Nanobody substitutions against a DUF6916 domain

The target is a DUF6916 domain-containing protein from Alphaproteobacteria.

Target sequence: MYENVLPVTMEEFEPYLGRTFNVQNTDVAVELKLVEIEDSTKGRPWPRDLPKPFLMIFSGPPERILLEGLRVLHLPGGPTFQLYVIPILTHDPSSTGQQYQVVIN

Starting nanobody, numbered sequentially: QVQLQESGGGSVQAGGSLTLSCAASGYTSSLFAMGWFRQAPGKENEGVAAITVGVGRTTYADSVKGRFTISRDNAKDTVYLRMNSLKPEDTAIYYCASSTTVFIYRIPYDYWGQGTQVTVSS

Computed backbone of the complex, before any changes:
Amino acid sequence: MYENVLPVTMEEFEPYLGRTFNVQNTDVAVELKLVEIEDSTKGRPWPRDLPKPFLMIFSGPPERILLEGLRVLHLPGGPTFQLYVIPILTHDPSSTGQQYQVVIN
Amino acid sequence: QVQLQESGGGSVQAGGSLTLSCAASGYTSSLFAMGWFRQAPGKENEGVAAITVGVGRTTYADSVKGRFTISRDNAKDTVYLRMNSLKPEDTAIYYCASSTTVFIYRIPYDYWGQGTQVTVSS
């Protein structure tokens, strides 16, 4: 509705680091844990008037793999997010779960 | 569910000031953002100011920048809109709105108050 009034920033997600979100698919609930938030500018100059791009890494159960797509993630006791979630293969060798990337530009 | 109650509207002369308040109740832990919108007769609803619940980041419409200030009481679920240097063009019904859902690159406002009239006479 009002896309230009309040764009989402990395700082607004930082309080949720380590929190677990419920993916609200009507068939089966999947839990994703927010494990990493990273500034996507990599220290490059960025216009002060524009929100910085960032990415988030979520970890989920290895037995339920979410395909790439728009997902509704609900934080219990908190807000709900519609995010484009991309499964990834190459991150965090210490993890036994499936990882996902969300890119915010 | 979130319920919103505005207060503080009224009539002032041009150049005057008013402060609007909006108290949120209900399932307020789900809030991501709160904001103020206004609708003047014969015009579209427009965003005025917004603030995020977590870090308190604010945005303003160009038409009110420098004159209006949005703030939030961290201990309460209440936002304020301090309106200074009011103009007749600011005459409108002002609505408090809140968001519990964040879409890609936008924040829709899904709960709305009943509105409070602000009238600025010349």
């Amino acid at each position: 509705m009002y896309e230009n009034v309040l764009p989402v920033t990395m700082e607004e997600f930082e309080p949720y680091l380590g929190r677990t979100f419920n993916v609200q698919n009507t068939d089966v609930a999947v839990e994703l844990k927010l494990v990493e938030i990273e500034d996507s500018t990599k220290g490059r100059p960025w216009p002060r008037d524009l929100p910085k791009p960032f990415l988030m890494i979520f970890s989920g159960p290895p037995e339920r793999i979410l395909l790439e797509g728009l997902r509704v993630l609900h934080l219990p006791g908190g807000p709900t997010f519609q995010l484009y979630v991309i499964p990834i293969l190459t991150h965090d060798p210490s993890s036994t779960g499936q990882q996902y990337q969300v890119v915010i530009n | 569910q979130v319920q919103l109650q505005e207060s503080g509207g009224g009539s002032v002369q041009a150049g005057g000031s008013l402060t609007l308040s909006c108290a949120a109740s209900g399932y307020t832990s789900s809030l991501f953002a709160m904001g103020w919108f206004r609708q003047a007769p014969g015009k579209e609803n427009e965003g005025v100011a917004a603030i995020t619940v977590g870090v308190g980041r604010t945005t303003y419409a160009d038409s009110v920048k420098g004159r209006f200030t949005i703030s939030r009481d961290n201990a309460k679920d209440t936002v304020y809109l301090r309106m200074n240097s009011l103009k007749p063009e600011d005459t409108a019904i002002y609505y408090c709105a809140s968001s519990t859902t964040v879409f890609i690159y936008r924040i829709p406002y899904d709960y709305w108050g009943q509105g409070t009239q602000v009238t600025v006479s010349s």

All structures and binding changes here are computational predictions, unconfirmed by measurement.

What does Y105D + I107F, in CDR3, do to the starting nanobody? Result: Predicted affinity decreases. Y105 only grazes target E3, and I107 target L6, yet the mutant has no reliable pose. Those faint contacts do not explain the drop.

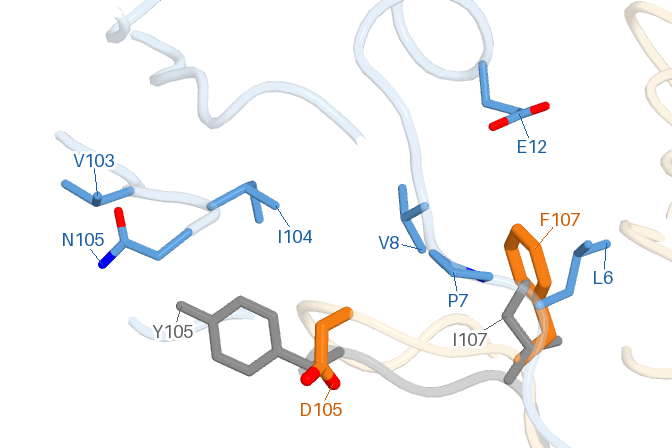
Y105D + I107F near target L6, V8 and N105, with old side chains gray, new ones orange and target residues blue. The close-ups each come from a single predicted structure, whose polar contacts are dashed; only those that persist from model to model count as bonds in the text.

How does T100E + V102I in CDR3 compare? Result: It ranks lower and cannot be placed confidently. Originally, T100 pairs its backbone with target T80, while V102 pairs with target T80 and Q82 and packs against target V8 and F81. Either larger side chain might disturb this strand pairing.

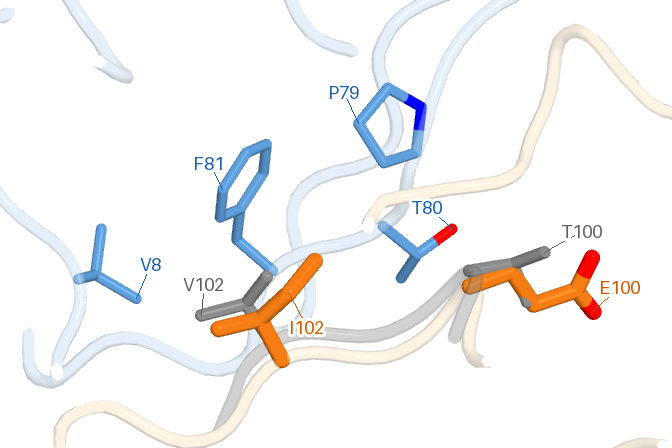
T100E + V102I near target V8, T80 and F81.

What happens with V102P alone? Result: Predicted affinity is much lower, with no dependable pose. Proline lacks a backbone NH and fits poorly within strands, so it probably breaks the hydrogen bonding to target T80 and Q82.

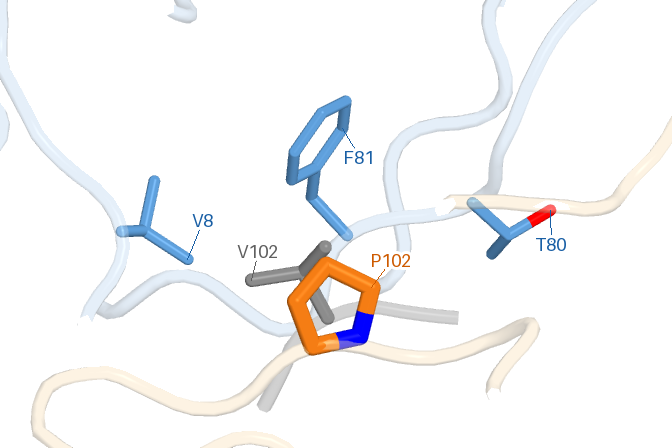
V102P near target V8, T80 and F81.

What follows from S29T in CDR1 with I104G in CDR3? Result: Predicted binding is essentially unchanged, so the start remains the current lead. T29 preserves the hydrogen bond to the backbone of target G77. G104 loses packing against target L70 and L83 but still pairs with the backbone of target Q82. New contacts, from Y105 to the backbone of target V8 and from P108 to target M1, may compensate.

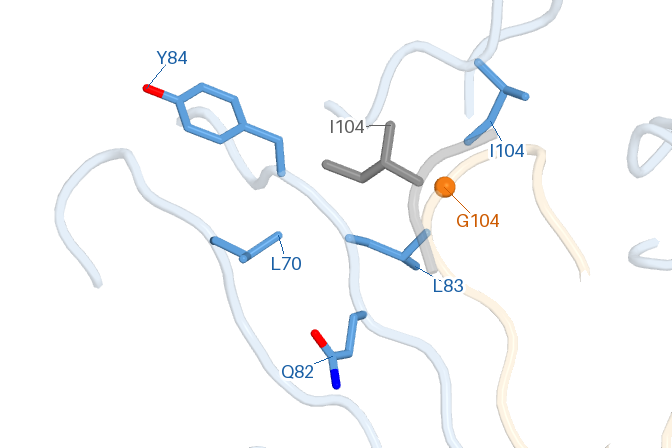
I104G near target L70, Q82 and L83.

How does the CDR3 mutant F103L + I104R fare? Result: Predicted binding is reduced, and the pose is uncertain. F103 originally rests against target Q82, and the nanobody's I104 against target L70 and L83. A charge beside those leucines may be costly, though the lost aromatic ring could also matter.

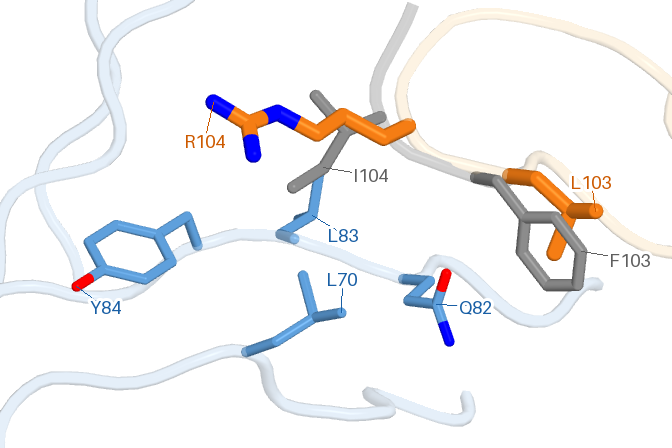
F103L + I104R near target L70, Q82 and L83.

What is the effect of T100F + Y105N? Result: The mutant ranks lower, without a trustworthy pose. A bulky ring might disrupt the backbone pairing between position 100 and target T80, but the effect of replacing Y105, which skims target E3, cannot be separated.

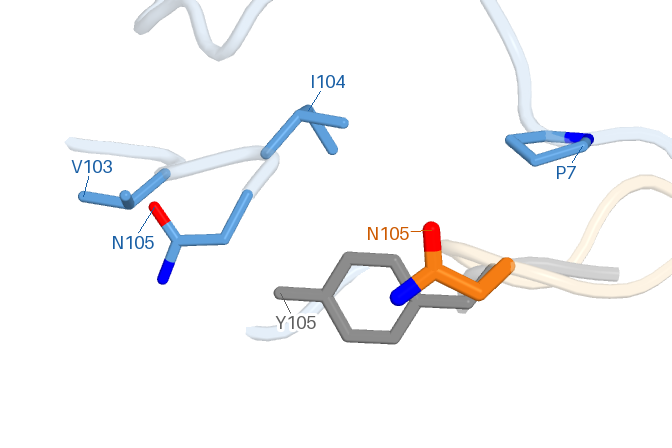
Y105N near target P7, I104 and N105.

And Y105N combined with T52V in CDR2? Result: Predicted affinity is lower, and no convincing pose emerges. T52 packs against target E12 and hydrogen bonds to it. Valine has a similar shape but no hydroxyl, a plausible cause, although Y105N may contribute.

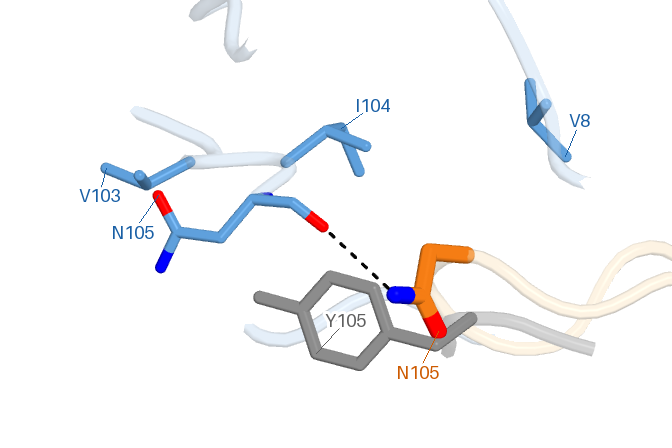
Y105N near target V8, I104 and N105.

What does I107F do by itself? Result: Predicted affinity decreases, and the placement is unreliable. Isoleucine only brushes target L6, so the ring may simply fit badly there. This substitution could account for the decline of Y105D + I107F.

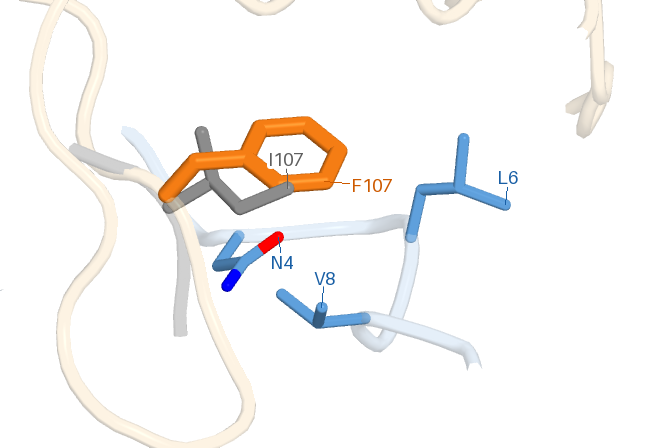
I107F near target N4, L6 and V8.

What about R57I in CDR2 with R106D in CDR3? Result: Predicted binding stays about the same, and the pair is not kept. R57 forms a salt bridge with target E12, hydrogen bonds to the backbone of target P7 and packs against target T9. I57 merely packs against target P7 and T9, while position 106 has no lasting contact either way. Possibly offsetting the losses, the backbone of V55 bonds to target E12, and the nanobody's I104 meets the target's I104.

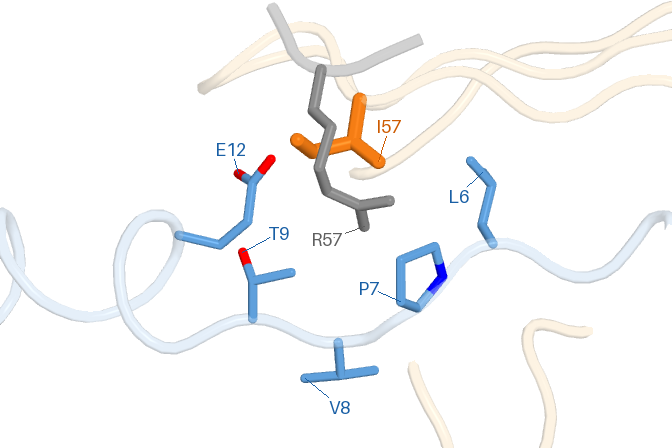
R57I near target P7, T9 and E12.

How does G54P in CDR2 perform with Y105D? Result: Predicted affinity increases, making this the current lead. Glycine has no stable contact, whereas P54 packs against E12 and Y16 in a target helix and may stiffen the loop. D105 holds no contact, and the I104 residues of both chains meet. Proline looks the likelier contributor, but it is not tested alone.

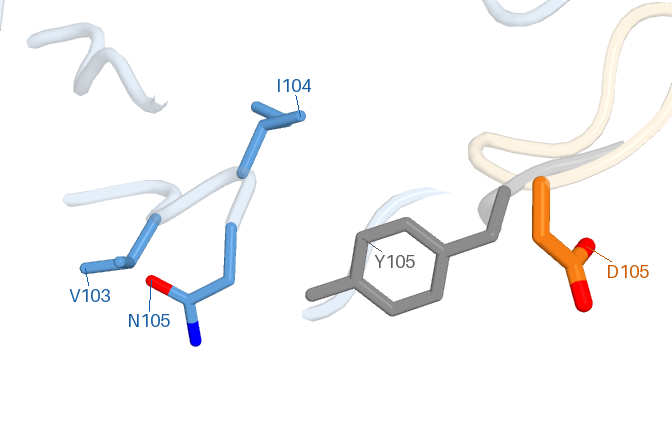
Y105D near target V103, I104 and N105.

What does P108Y in CDR3 do to the current lead? Result: Predicted binding is improved, and the substitution stays. Proline grazes target Y2 and E3, whereas tyrosine packs against target M1. D105 now pairs with the backbone of target V8, F32 reaches that same valine, and V55 reaches target P15, although the nanobody's I104 leaves target L83 and I104. Removing proline may let CDR3 settle along the target's N-terminal segment.

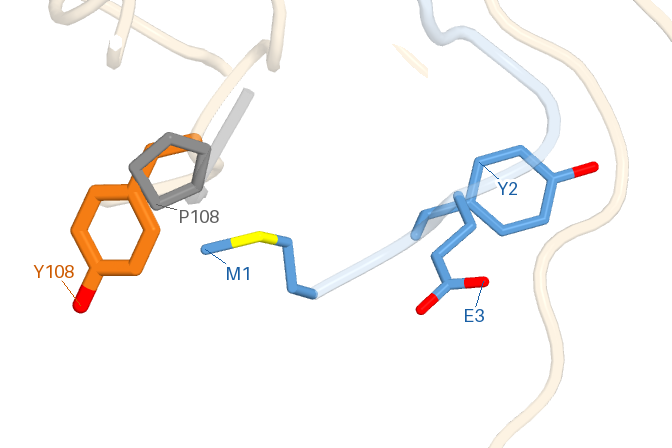
P108Y near target M1, Y2 and E3.

Where does the CDR3 mutant R106W + Y109F rank? Result: It ranks higher and becomes the current lead. R106 hardly contacts target E3, while W106 lies across target V5, L6 and P7. F109 retains tyrosine's packing against target V5 and adds packing and backbone pairing with target N4. I107 pairs with target L6, and framework F37 reaches target N4. The extended pairing probably outweighs T59 leaving target V5 and the nanobody's E44 approaching the like-charged target E3.

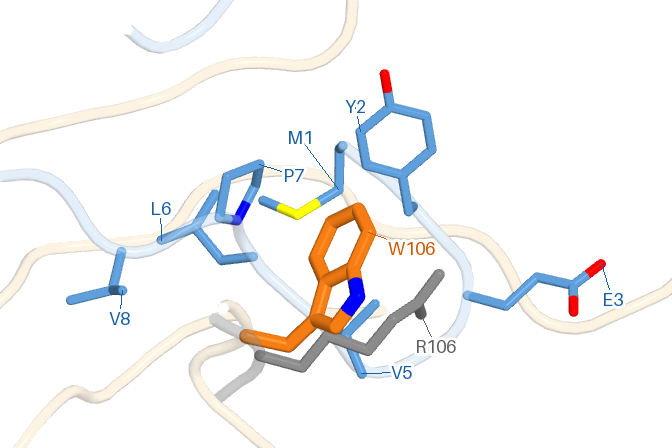
R106W near target V5, L6 and P7.

What comes of Y108W + F109Y? Result: Predicted affinity is lower. Y108 lightly touches target N4 and V5, and W108 keeps no stable contact. Y109 only skims target L6, losing phenylalanine's backbone bond to target N4 and packing against target N4 and V5. Either the added bulk or the hydroxyl may unseat this end of the loop.

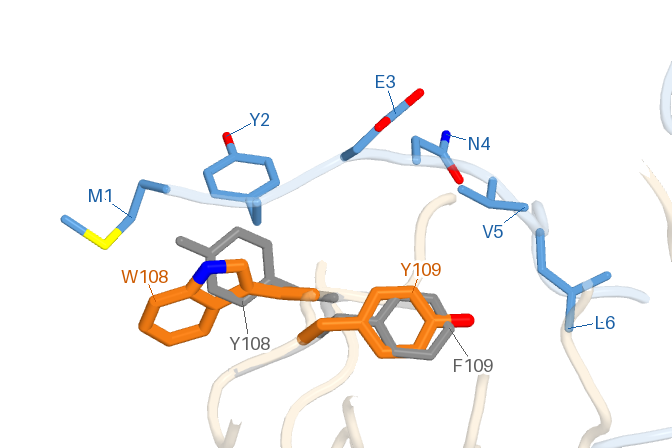
Y108W + F109Y near target N4, V5 and L6.

How does W106E compare? Result: Predicted binding is about unchanged, and W106 is retained. Glutamate keeps contact with target V5 but not L6 or P7, while the nanobody's E44 moves away from target E3. Tryptophan thus seems dispensable, which suggests that Y109F or the loss of arginine drove the earlier gain.

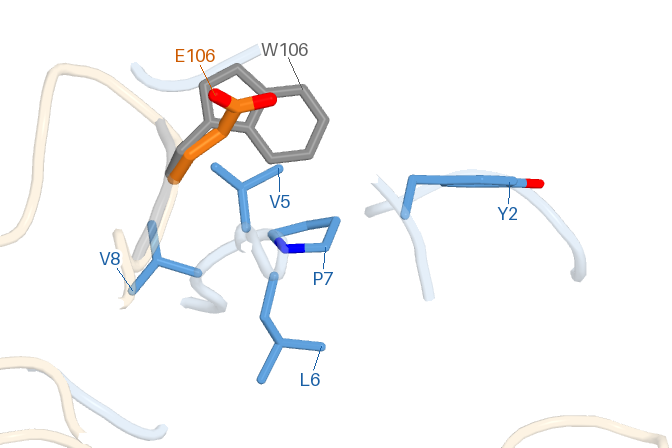
W106E near target V5, L6 and P7.

What does T101G + D105L in CDR3 bring? Result: Predicted affinity is higher, and both substitutions join the current lead. Position 101 stays peripheral, grazing target P79 and T80 instead of T80 and Q82. L105 preserves the backbone pairing with target V8. Elsewhere, V102 gains packing against target V8 and F13, P54 reaches target P15, and E44 withdraws from target E3. The benefit may come from closer seating overall, with neither substitution isolated.

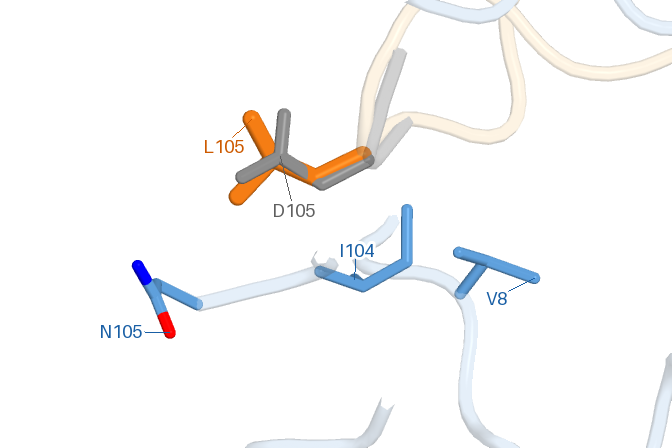
D105L near target V8, I104 and N105.

What happens with P54E + V102R? Result: Predicted affinity decreases sharply, leaving no credible pose. P54 had packed against target E12, P15 and Y16, and V102 against target V8, F13 and F81. Glutamate beside an acidic helix and arginine in a hydrophobic site are both plausible penalties.

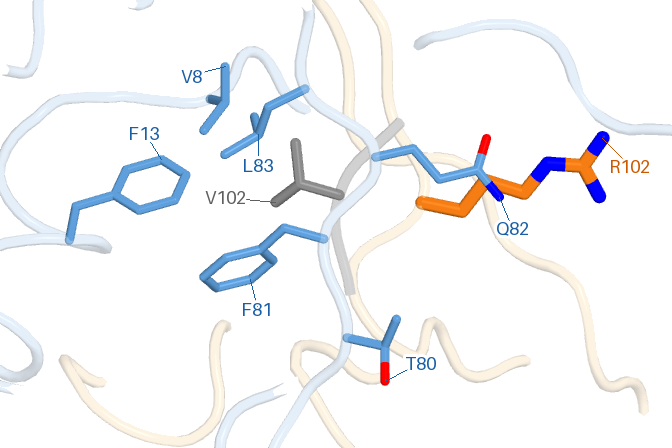
V102R near target V8, F13 and F81.

How does S30L in CDR1 fare with R57Q? Result: Predicted binding is reduced. L30 packs against target G78, which serine only brushes. Q57 hydrogen bonds to target T9 but loses arginine's bond to target P7 and salt bridge with target E12. V55 also leaves target E12, and V102 leaves target F13. Since R57I + R106D is tolerated without the salt bridge, this wider loosening may matter more.

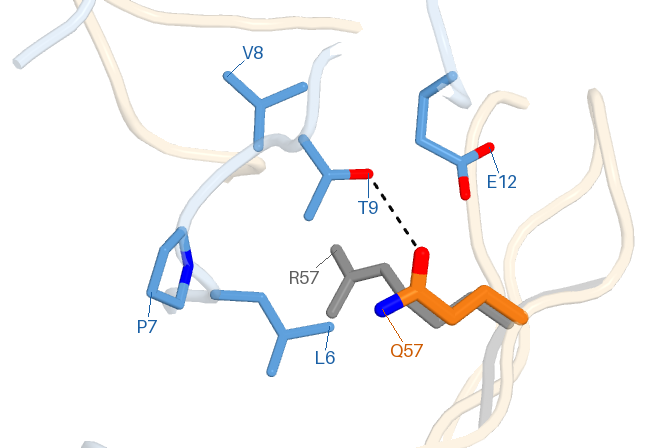
R57Q near target P7, T9 and E12.

What does F103W change? Result: Predicted binding is much the same, so F103 stays. Both rings pack against target Q82, and the larger one finds no new partner. The nanobody's E44 again approaches target E3.

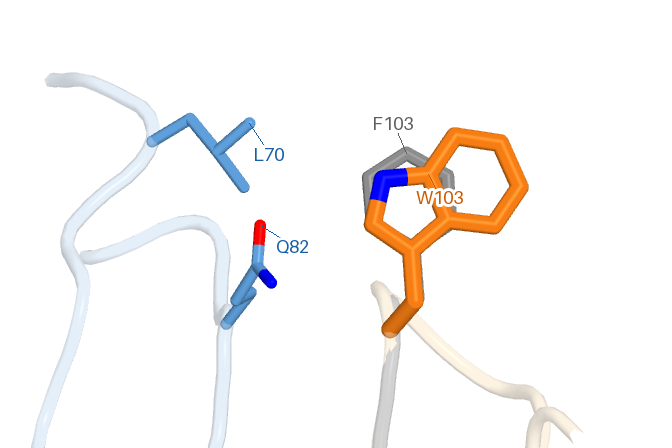
F103W near target L70 and Q82.

The best design carries G54P + T101G + Y105L + R106W + P108Y + Y109F. It has a confidently modelled interface and ranks far higher than the start.

Final sequence: QVQLQESGGGSVQAGGSLTLSCAASGYTSSLFAMGWFRQAPGKENEGVAAITVPVGRTTYADSVKGRFTISRDNAKDTVYLRMNSLKPEDTAIYYCASSTGVFILWIYFDYWGQGTQVTVSS

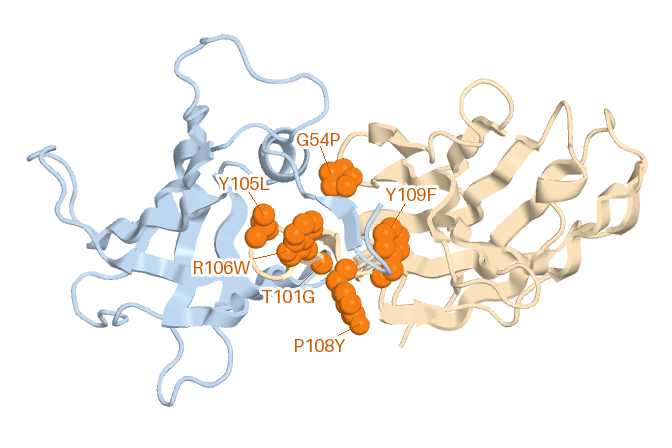
The final complex, with the target pale blue, the nanobody pale orange and substituted side chains as orange spheres.

Against this target, the predictions favor a CDR3 that pairs backbone to backbone with two stretches: target T80 and Q82 through positions 100, 102 and 104, and target V8, L6 and N4 through positions 105, 107 and 109. The preferred side chains are a compact valine at 102 against target V8, F13 and F81, isoleucine at 107, tyrosine at 108 and phenylalanine at 109. Position 103 accepts either phenylalanine or tryptophan, and 106 tolerates very different residues.

At the target helix around E12, they favor a hydroxyl at CDR2 position 52 and proline at 54, supported by packing from F32 and V55. R57 supplies a salt bridge, though it appears replaceable in some settings.

The clearest substitutions to avoid are V102P and I107F. Larger residues at 100, 102 or 108, glutamate at 54, arginine at 104 and glutamine at 57 are also suspect, but that evidence comes only from paired substitutions.